Target, the head decoration protein from Hyphomicrobiales: MPNPVILEGRYPSDWLKAVSHVSGFSYEEVIVASGAGKVQTGTVLGQVTATGKFKPVTVAATDGSQVAKGILLNTVDATGADAPAVIVAREAIVVMQGLLYGADVDTPAERLAVQNALRALNPPILAREGA

Starting design, an 82-residue minibinder: SEKEREKRFRKKIRKLLKKVRKKGGLTKKLIKELRELVKEYKKKFSRRMIIEIFIDELIKMEIKYFNEIINLVLKYLKEKDD

Predicted complex (target, then binder):
Amino acid sequence: MPNPVILEGRYPSDWLKAVSHVSGFSYEEVIVASGAGKVQTGTVLGQVTATGKFKPVTVAATDGSQVAKGILLNTVDATGADAPAVIVAREAIVVMQGLLYGADVDTPAERLAVQNALRALNPPILAREGA
Amino acid sequence: SEKEREKRFRKKIRKLLKKVRKKGGLTKKLIKELRELVKEYKKKFSRRMIIEIFIDELIKMEIKYFNEIINLVLKYLKEKDD
């Protein structure tokens, strides 16, 4: 299969509906790990425990990245190097249909489990159906 | 006051973003202007505040170059002063 279509013009407003009214609270600076490839805004990310770096949630992983920890705000290319990025890490409302998942998260049940993991954050990220 | 500094910063960001929209992208001149703006306000606000304010203005203005601008902002925040 060819690589997923890269959607030029994807914006945070496509998936992000609300964040904390407390300045900066919902956002977190992170590193997207080298080897993650091109990662689009709205992709749900997990965190590798050993390095603290982020990559798309990988359900089959055992390194910590199997647990959703945030959602990528700015599209980055982490193919050949670590990429600085901003995520939504807490206290947000997102459009369920606007979220992106890595190939490993490819069934409705897996996507629901990821969404439930986002709900388990403190404060939670709530995935809701579009308007 | 801090609110006045924030208002001025937002106004400067909007002026820069209007130029980006008019030119249809980030020219070398606009990239340099962005760098100077980040460097100026790095002394006045935390990293978190600068990132938040840029994100807010980019979303409000629906700027098509969101990713490129945020990536540059993150880069310039890490540069040493000089």

The site combined the target's strand residues Tyr27, Glu29 and Pro84 to Val86 with loops at Ser23 to Gly24 and Leu73 to Val76, and a partly helical patch from Tyr11 to Ser13. All structures and outcomes described here were computational predictions, and none came from an experiment.

The starting binder met this surface mainly with its third and fourth helices. On helix 3, Arg47 and Ile51 faced target Glu29, Glu52 reached target Ser23 and Gly24, and Ile55 lay against target Tyr27 and Leu73. Lys64, in the connecting loop, touched target Tyr11. On helix 4, Phe66, Asn67, Ile70 and Asn71 gathered around target Asn74, while Leu74 covered target Pro84 to Val86.

## Trial 1: E52S+N67D

E52S+N67D ranked higher than the starting design and became the running best. Binder Ser52 kept the glutamate's hydrogen bond to target Ser23, but rested against Tyr27 instead of Ser23 and Gly24. Binder Asp67 retained the asparagine's contacts, including a hydrogen bond to the backbone of target Thr75, and added one to that threonine's side chain. A carboxylate can accept hydrogen bonds at both oxygens, which may suit this loop, although the trial did not separate the two mutations.

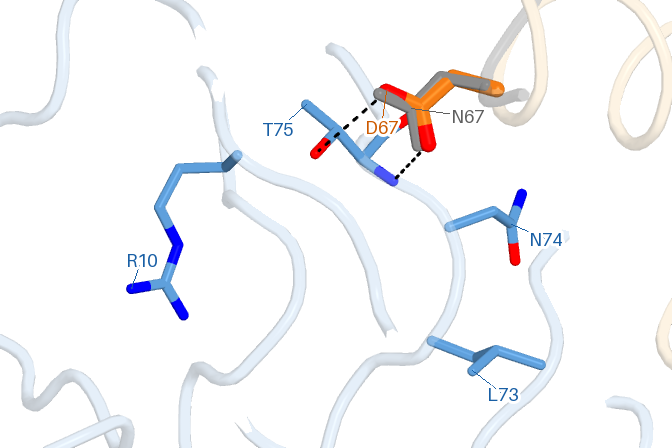
N67D, with the old side chain in gray, the new one in orange, and target Arg10, Leu73, Asn74 and Thr75 in blue. In every panel, a dashed line is a polar contact in that particular model; the text follows the consensus of the predictions, so the two can differ.

## Trial 2: R48K+M49E+I63E

R48K+M49E+I63E ranked about level with the running best and was not kept. On helix 3, binder Arg48 had hydrogen-bonded to the backbone of target Gly24, whereas Lys48 sat near the like charge of target Arg90. Binder Glu49 lost the methionine's faint contact with target Ser23, and loop residue 63 only grazed target Tyr11 in either form.

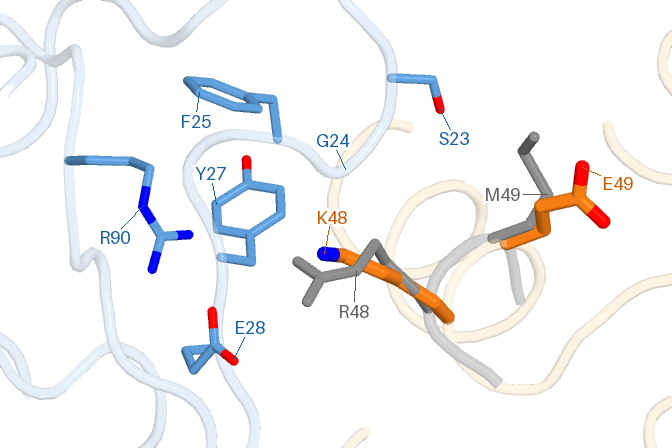
R48K and M49E beside target Ser23, Gly24, Tyr27, Glu28 and Arg90.

## Trial 3: I59V

I59V ranked lower and was discarded. Ile59, on binder helix 3, had rested against target Pro12, which the shorter valine scarcely reached. Both side chains are hydrophobic and beta-branched, so the loss probably came from reduced reach toward the proline ring.

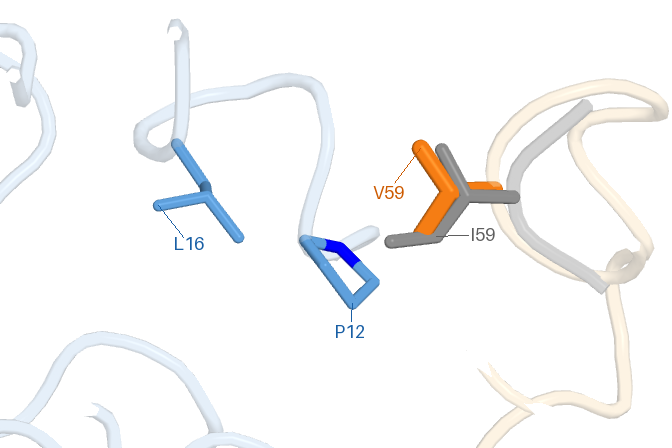
I59V with target Pro12 and Leu16.

## Trial 4: M49E

M49E alone left the ranking essentially unchanged, and the running best kept its methionine. Binder Met49 had only brushed target Ser23, and the glutamate found no lasting partner. The position seemed too peripheral for the new charge to matter.

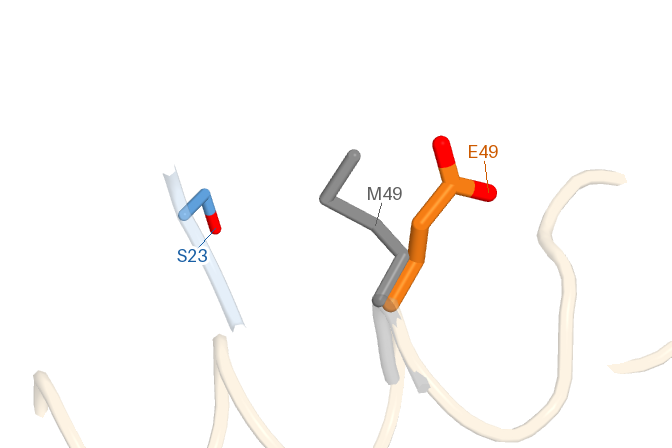
M49E near target Ser23.

## Trial 5: R47Y+S52V

With R47Y+S52V, the design ranked about the same, and neither mutation was retained. Binder Tyr47 gave up the arginine's salt bridge to target Glu29 and gained nothing steady in return. Binder Val52 exchanged the serine's contacts with target Ser23 and Tyr27 for packing against Gly24. Unless the mutations offset each other, neither the salt bridge nor the Ser23 hydrogen bond was essential.

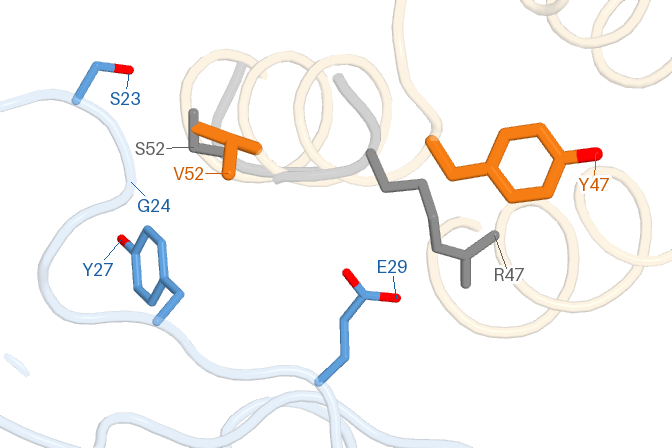
S52V and R47Y with target Ser23, Gly24, Tyr27 and Glu29.

## Trial 6: R48K+S52Y+I63E

R48K+S52Y+I63E ranked higher, and all three mutations entered the running best. Binder Tyr52 lost the serine's hydrogen bond but spread across target Ser23, Gly24 and Tyr27. Binder Lys48 lost the arginine's hold on target Gly24, and Glu63, like the isoleucine, hardly met target Tyr11.

R48K and I63E had been part of the neutral combination in trial 2, which pointed toward the tyrosine without isolating it. Glycine leaves its backbone exposed, offering a surface on which an aromatic ring can lie.

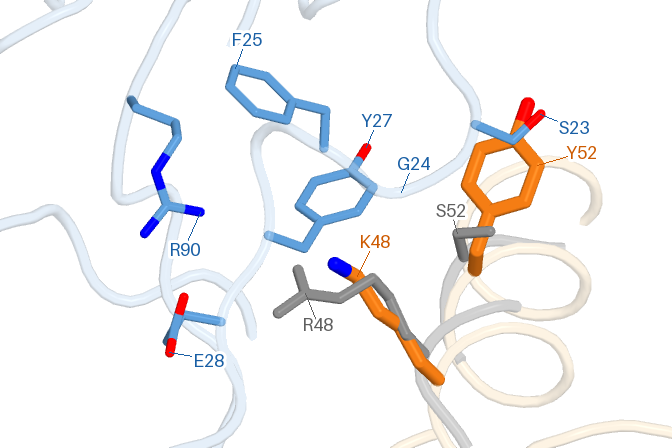
S52Y and R48K alongside target Ser23, Gly24, Phe25, Tyr27 and Arg90.

## Trial 7: R47Y+F66Y+D67N

R47Y+F66Y+D67N ranked far lower and was dropped. Binder Tyr47 again lacked the salt bridge to target Glu29, and Asn67 lost the hydrogen bond to the side chain of target Thr75. Binder Tyr66 touched target Pro12, Leu73 and Asn74 just as phenylalanine had, though its hydroxyl may have been costly in this partly nonpolar setting. Any of the three could have contributed.

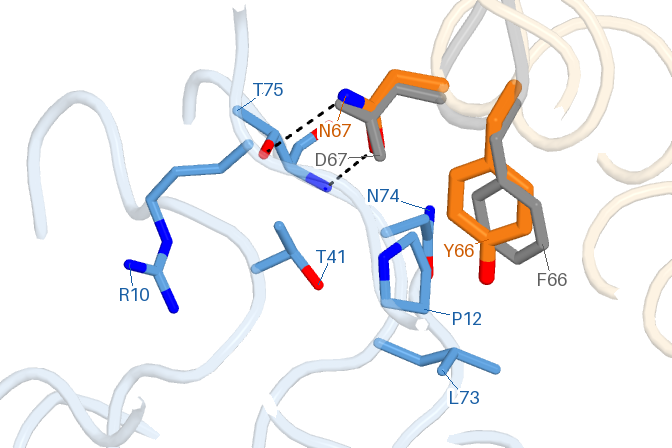
D67N and F66Y with target Pro12, Thr41, Leu73, Asn74 and Thr75.

## Trial 8: R47Y+I70Q

The pair R47Y+I70Q ranked lower, so the running best stood. Binder Tyr47 lost contact with target Glu29, while Gln70 stayed against target Asn74, as isoleucine had. Elsewhere, binder Lys48 gained a salt bridge to target Glu28 but approached Arg90, and binder Lys64, Asp67 and Leu74 each lost some packing. A polar amide may have suited position 70 less well, but its effect was not separated from that of R47Y.

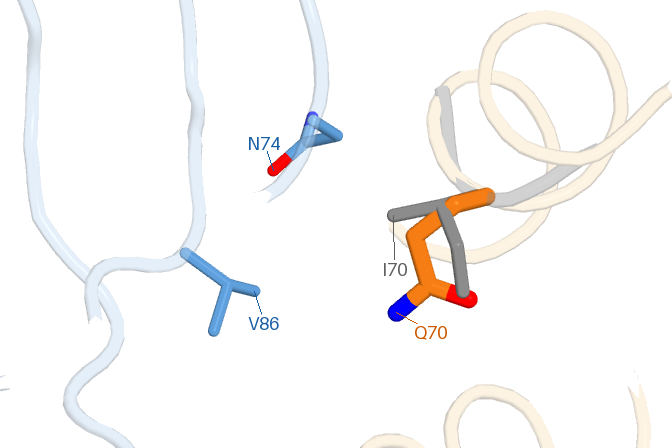
I70Q near target Asn74 and Val86.

## Trial 9: Y52E+D67N

Y52E+D67N, which restored two starting residues, ranked far lower and was not kept. Binder Glu52 touched the same target residues as the tyrosine and even added a hydrogen bond to Ser23, while binder Asn67 lost the bond to the side chain of target Thr75. These modest contact changes did not readily explain so large a fall. One possibility was that a flexible, charged chain substituted poorly for a ring.

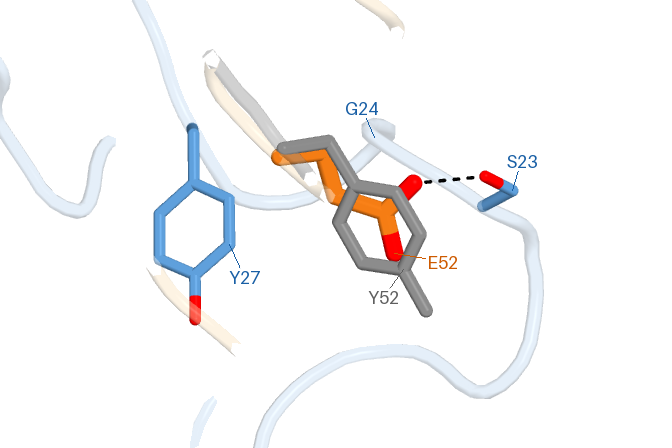
Y52E with target Ser23, Gly24 and Tyr27.

## Trial 10: K64G+I70R

K64G+I70R ranked far below the running best and was rejected. Binder Lys64 and Ile70 had lain against target Tyr11 and Asn74, respectively, but the variant could not be placed reliably on the target, leaving its contacts unknown. Glycine might have loosened the loop, or the long, charged arginine might have fitted badly.

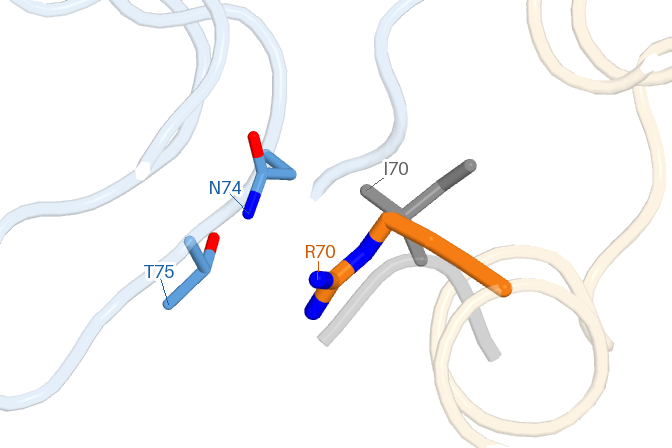
I70R with target Asn74 and Thr75.

## Trial 11: F66W

F66W ranked lower, and phenylalanine stayed. Binder Trp66 met the same target residues, Pro12, Leu73 and Asn74, so the contacts offered no clear explanation. Together with trial 7, the result suggested a space better matched to a plain phenyl ring than to a larger or more polar one.

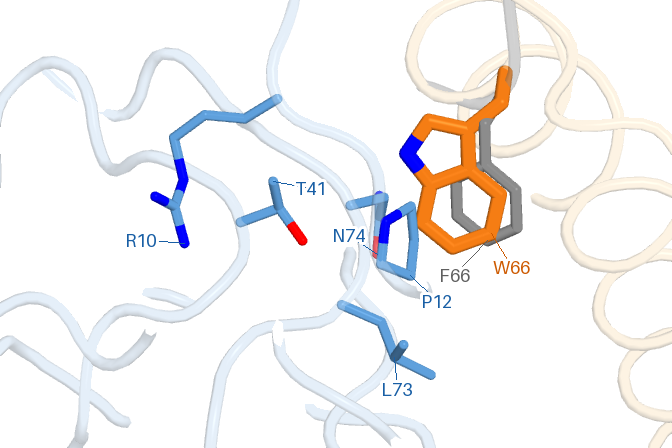
F66W among target Arg10, Pro12, Thr41, Leu73 and Asn74.

## Trial 12: I70L

I70L ranked higher and was carried forward. Leucine lay against target Asn74 as isoleucine had, and the visible changes appeared in the binder's loop. There, Glu63 took over from Lys64 against target Tyr11 and formed hydrogen bonds to the backbone and side chain of target Ser13. Leucine branches farther from the backbone and generally favors helices, so it may have let helix 4 and the adjoining loop settle differently.

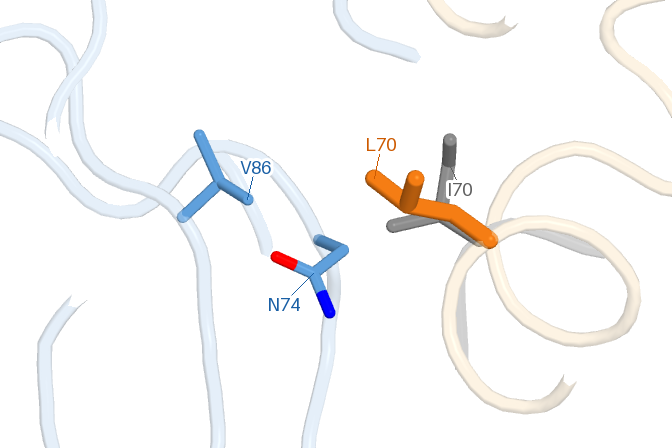
I70L beside target Asn74 and Val86.

## Trial 13: E63D

E63D ranked lower than the new running best and was set aside. Binder Asp63 lost the glutamate's hydrogen bonds to target Ser13 and only skimmed Tyr11, which binder Lys64 contacted once more. The charge was unchanged, so the missing methylene probably left the carboxylate short of its partners.

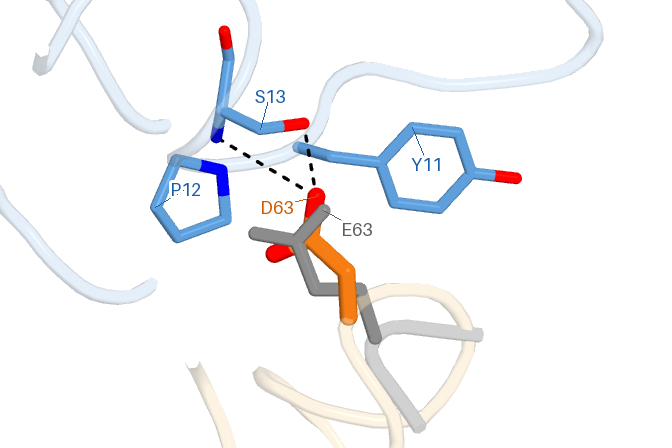
E63D with target Tyr11, Pro12 and Ser13.

## Trial 14: L74E

With L74E, the design ranked far lower, and leucine was retained. Binder Leu74 had covered target Glu29, Pro84, Ala85 and Val86, whereas Glu74 lost that packing and brought a negative charge near Glu29. The binder shifted, losing contacts at Ile51, Tyr52 and Ile59 while forming new hydrogen bonds to target Ser23 and the Glu29 backbone. Charge repulsion and lost hydrophobic contact probably both contributed.

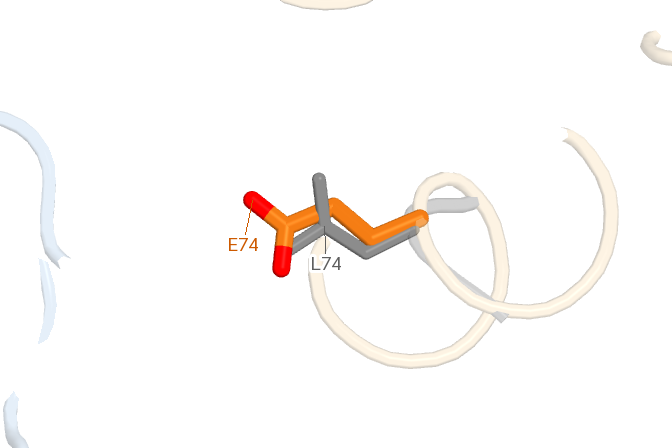
L74E, with the old binder laid onto the new pose and no target residue near enough to be drawn.

## Trial 15: D67N

On its own, D67N ranked lower, leaving the running best unchanged. Binder Asn67 here kept the hydrogen bonds to target Thr75 and added one to Thr41, but no longer lay against Asn74. Binder Glu63 also lost its hold on target Tyr11 and Ser13, although Ile51 and Ile59 gained packing. Aspartate's advantage therefore seemed to involve the seating of the wider interface, beyond any single hydrogen bond.

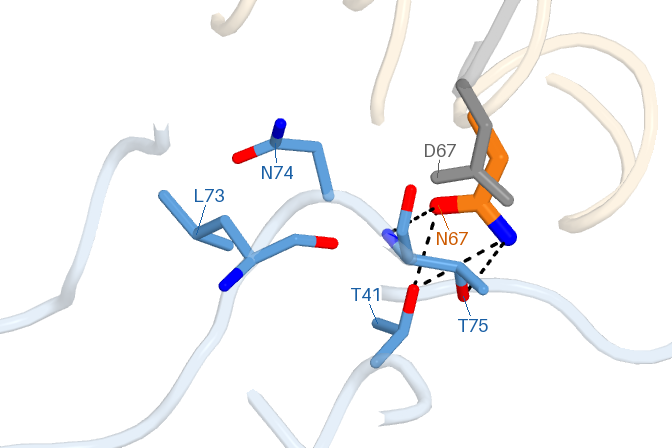
D67N near target Thr41, Leu73, Asn74 and Thr75.

## Trial 16: Y52E+E63D

Y52E+E63D ranked far lower and was discarded. Binder Glu52 hydrogen-bonded to target Ser23 and the Gly24 backbone but lost the tyrosine's packing against Ser23 and Tyr27. Binder Asp63 again failed to reach target Ser13. Because E63D alone had cost less, Y52E appeared to add its own penalty, suggesting that aromatic coverage was worth more here than extra hydrogen bonds.

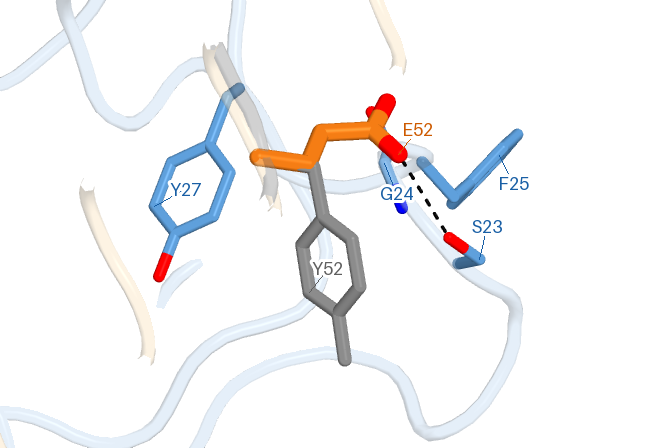
Y52E alongside target Ser23, Gly24, Phe25 and Tyr27.

## Trial 17: I51D+I59F

I51D+I59F ranked lower and was not adopted. Binder Asp51 replaced the isoleucine's packing against target Glu29 with a nearby like charge. Binder Phe59 extended beyond target Pro12 to Ser13, Leu16 and Leu73, and binder Lys48 and Ile55 also gained contacts. Repulsion may have outweighed these additions, or the ring may have been too bulky, since neither mutation was tried alone.

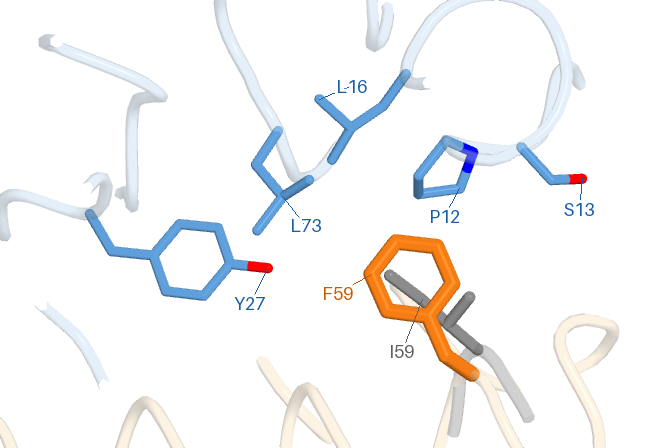
I59F with target Pro12, Ser13, Leu16, Tyr27 and Leu73.

## The final design and the target's preferences

The overall best was the design from trial 12, which carried R48K+E52Y+I63E+N67D+I70L. It ranked far higher than the start, and its interface was predicted with confidence.

Final sequence: SEKEREKRFRKKIRKLLKKVRKKGGLTKKLIKELRELVKEYKKKFSRKMIIYIFIDELIKMEEKYFDEILNLVLKYLKEKDD

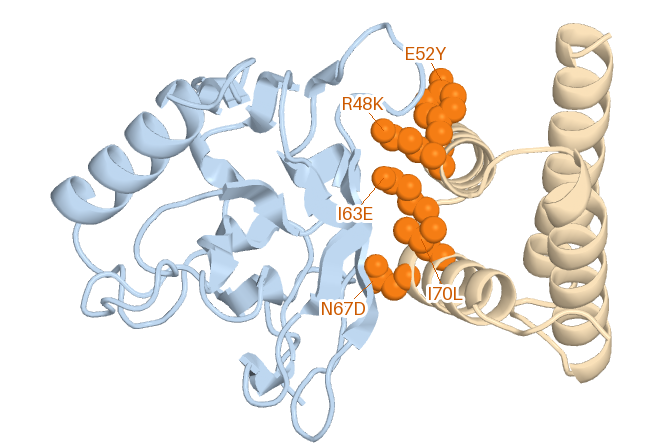
The final complex, with the target in pale blue, the binder in pale orange, and side chains that differ from the start as orange spheres.

The predictions favored well-fitted packing along both binder helices. On helix 3, this meant tyrosine at 52 across target Ser23, Gly24 and Tyr27, and a hydrophobic residue at 59 long enough to reach target Pro12, as isoleucine was. On helix 4, it meant phenylalanine at 66, leucine at 70 against target Asn74, and leucine at 74 over target Pro84 to Val86. Acids were favored where the target offered a hydroxyl beside accessible backbone: binder Glu63 at target Ser13, and binder Asp67 at target Thr75.

Binder Ile55 and Asn71 also belonged to the interface but were never varied. Positions 48 and 49 appeared tolerant, and the value of the Arg47 salt bridge remained unresolved. The predictions disfavored shortening residues 59 or 63, tryptophan at 66, asparagine at 67, glutamate at 52, and especially an acid at 74 near target Glu29. Aspartate at 51, tyrosine at 66, and glutamine or arginine at 70 also warranted caution, though they were seen only in combinations.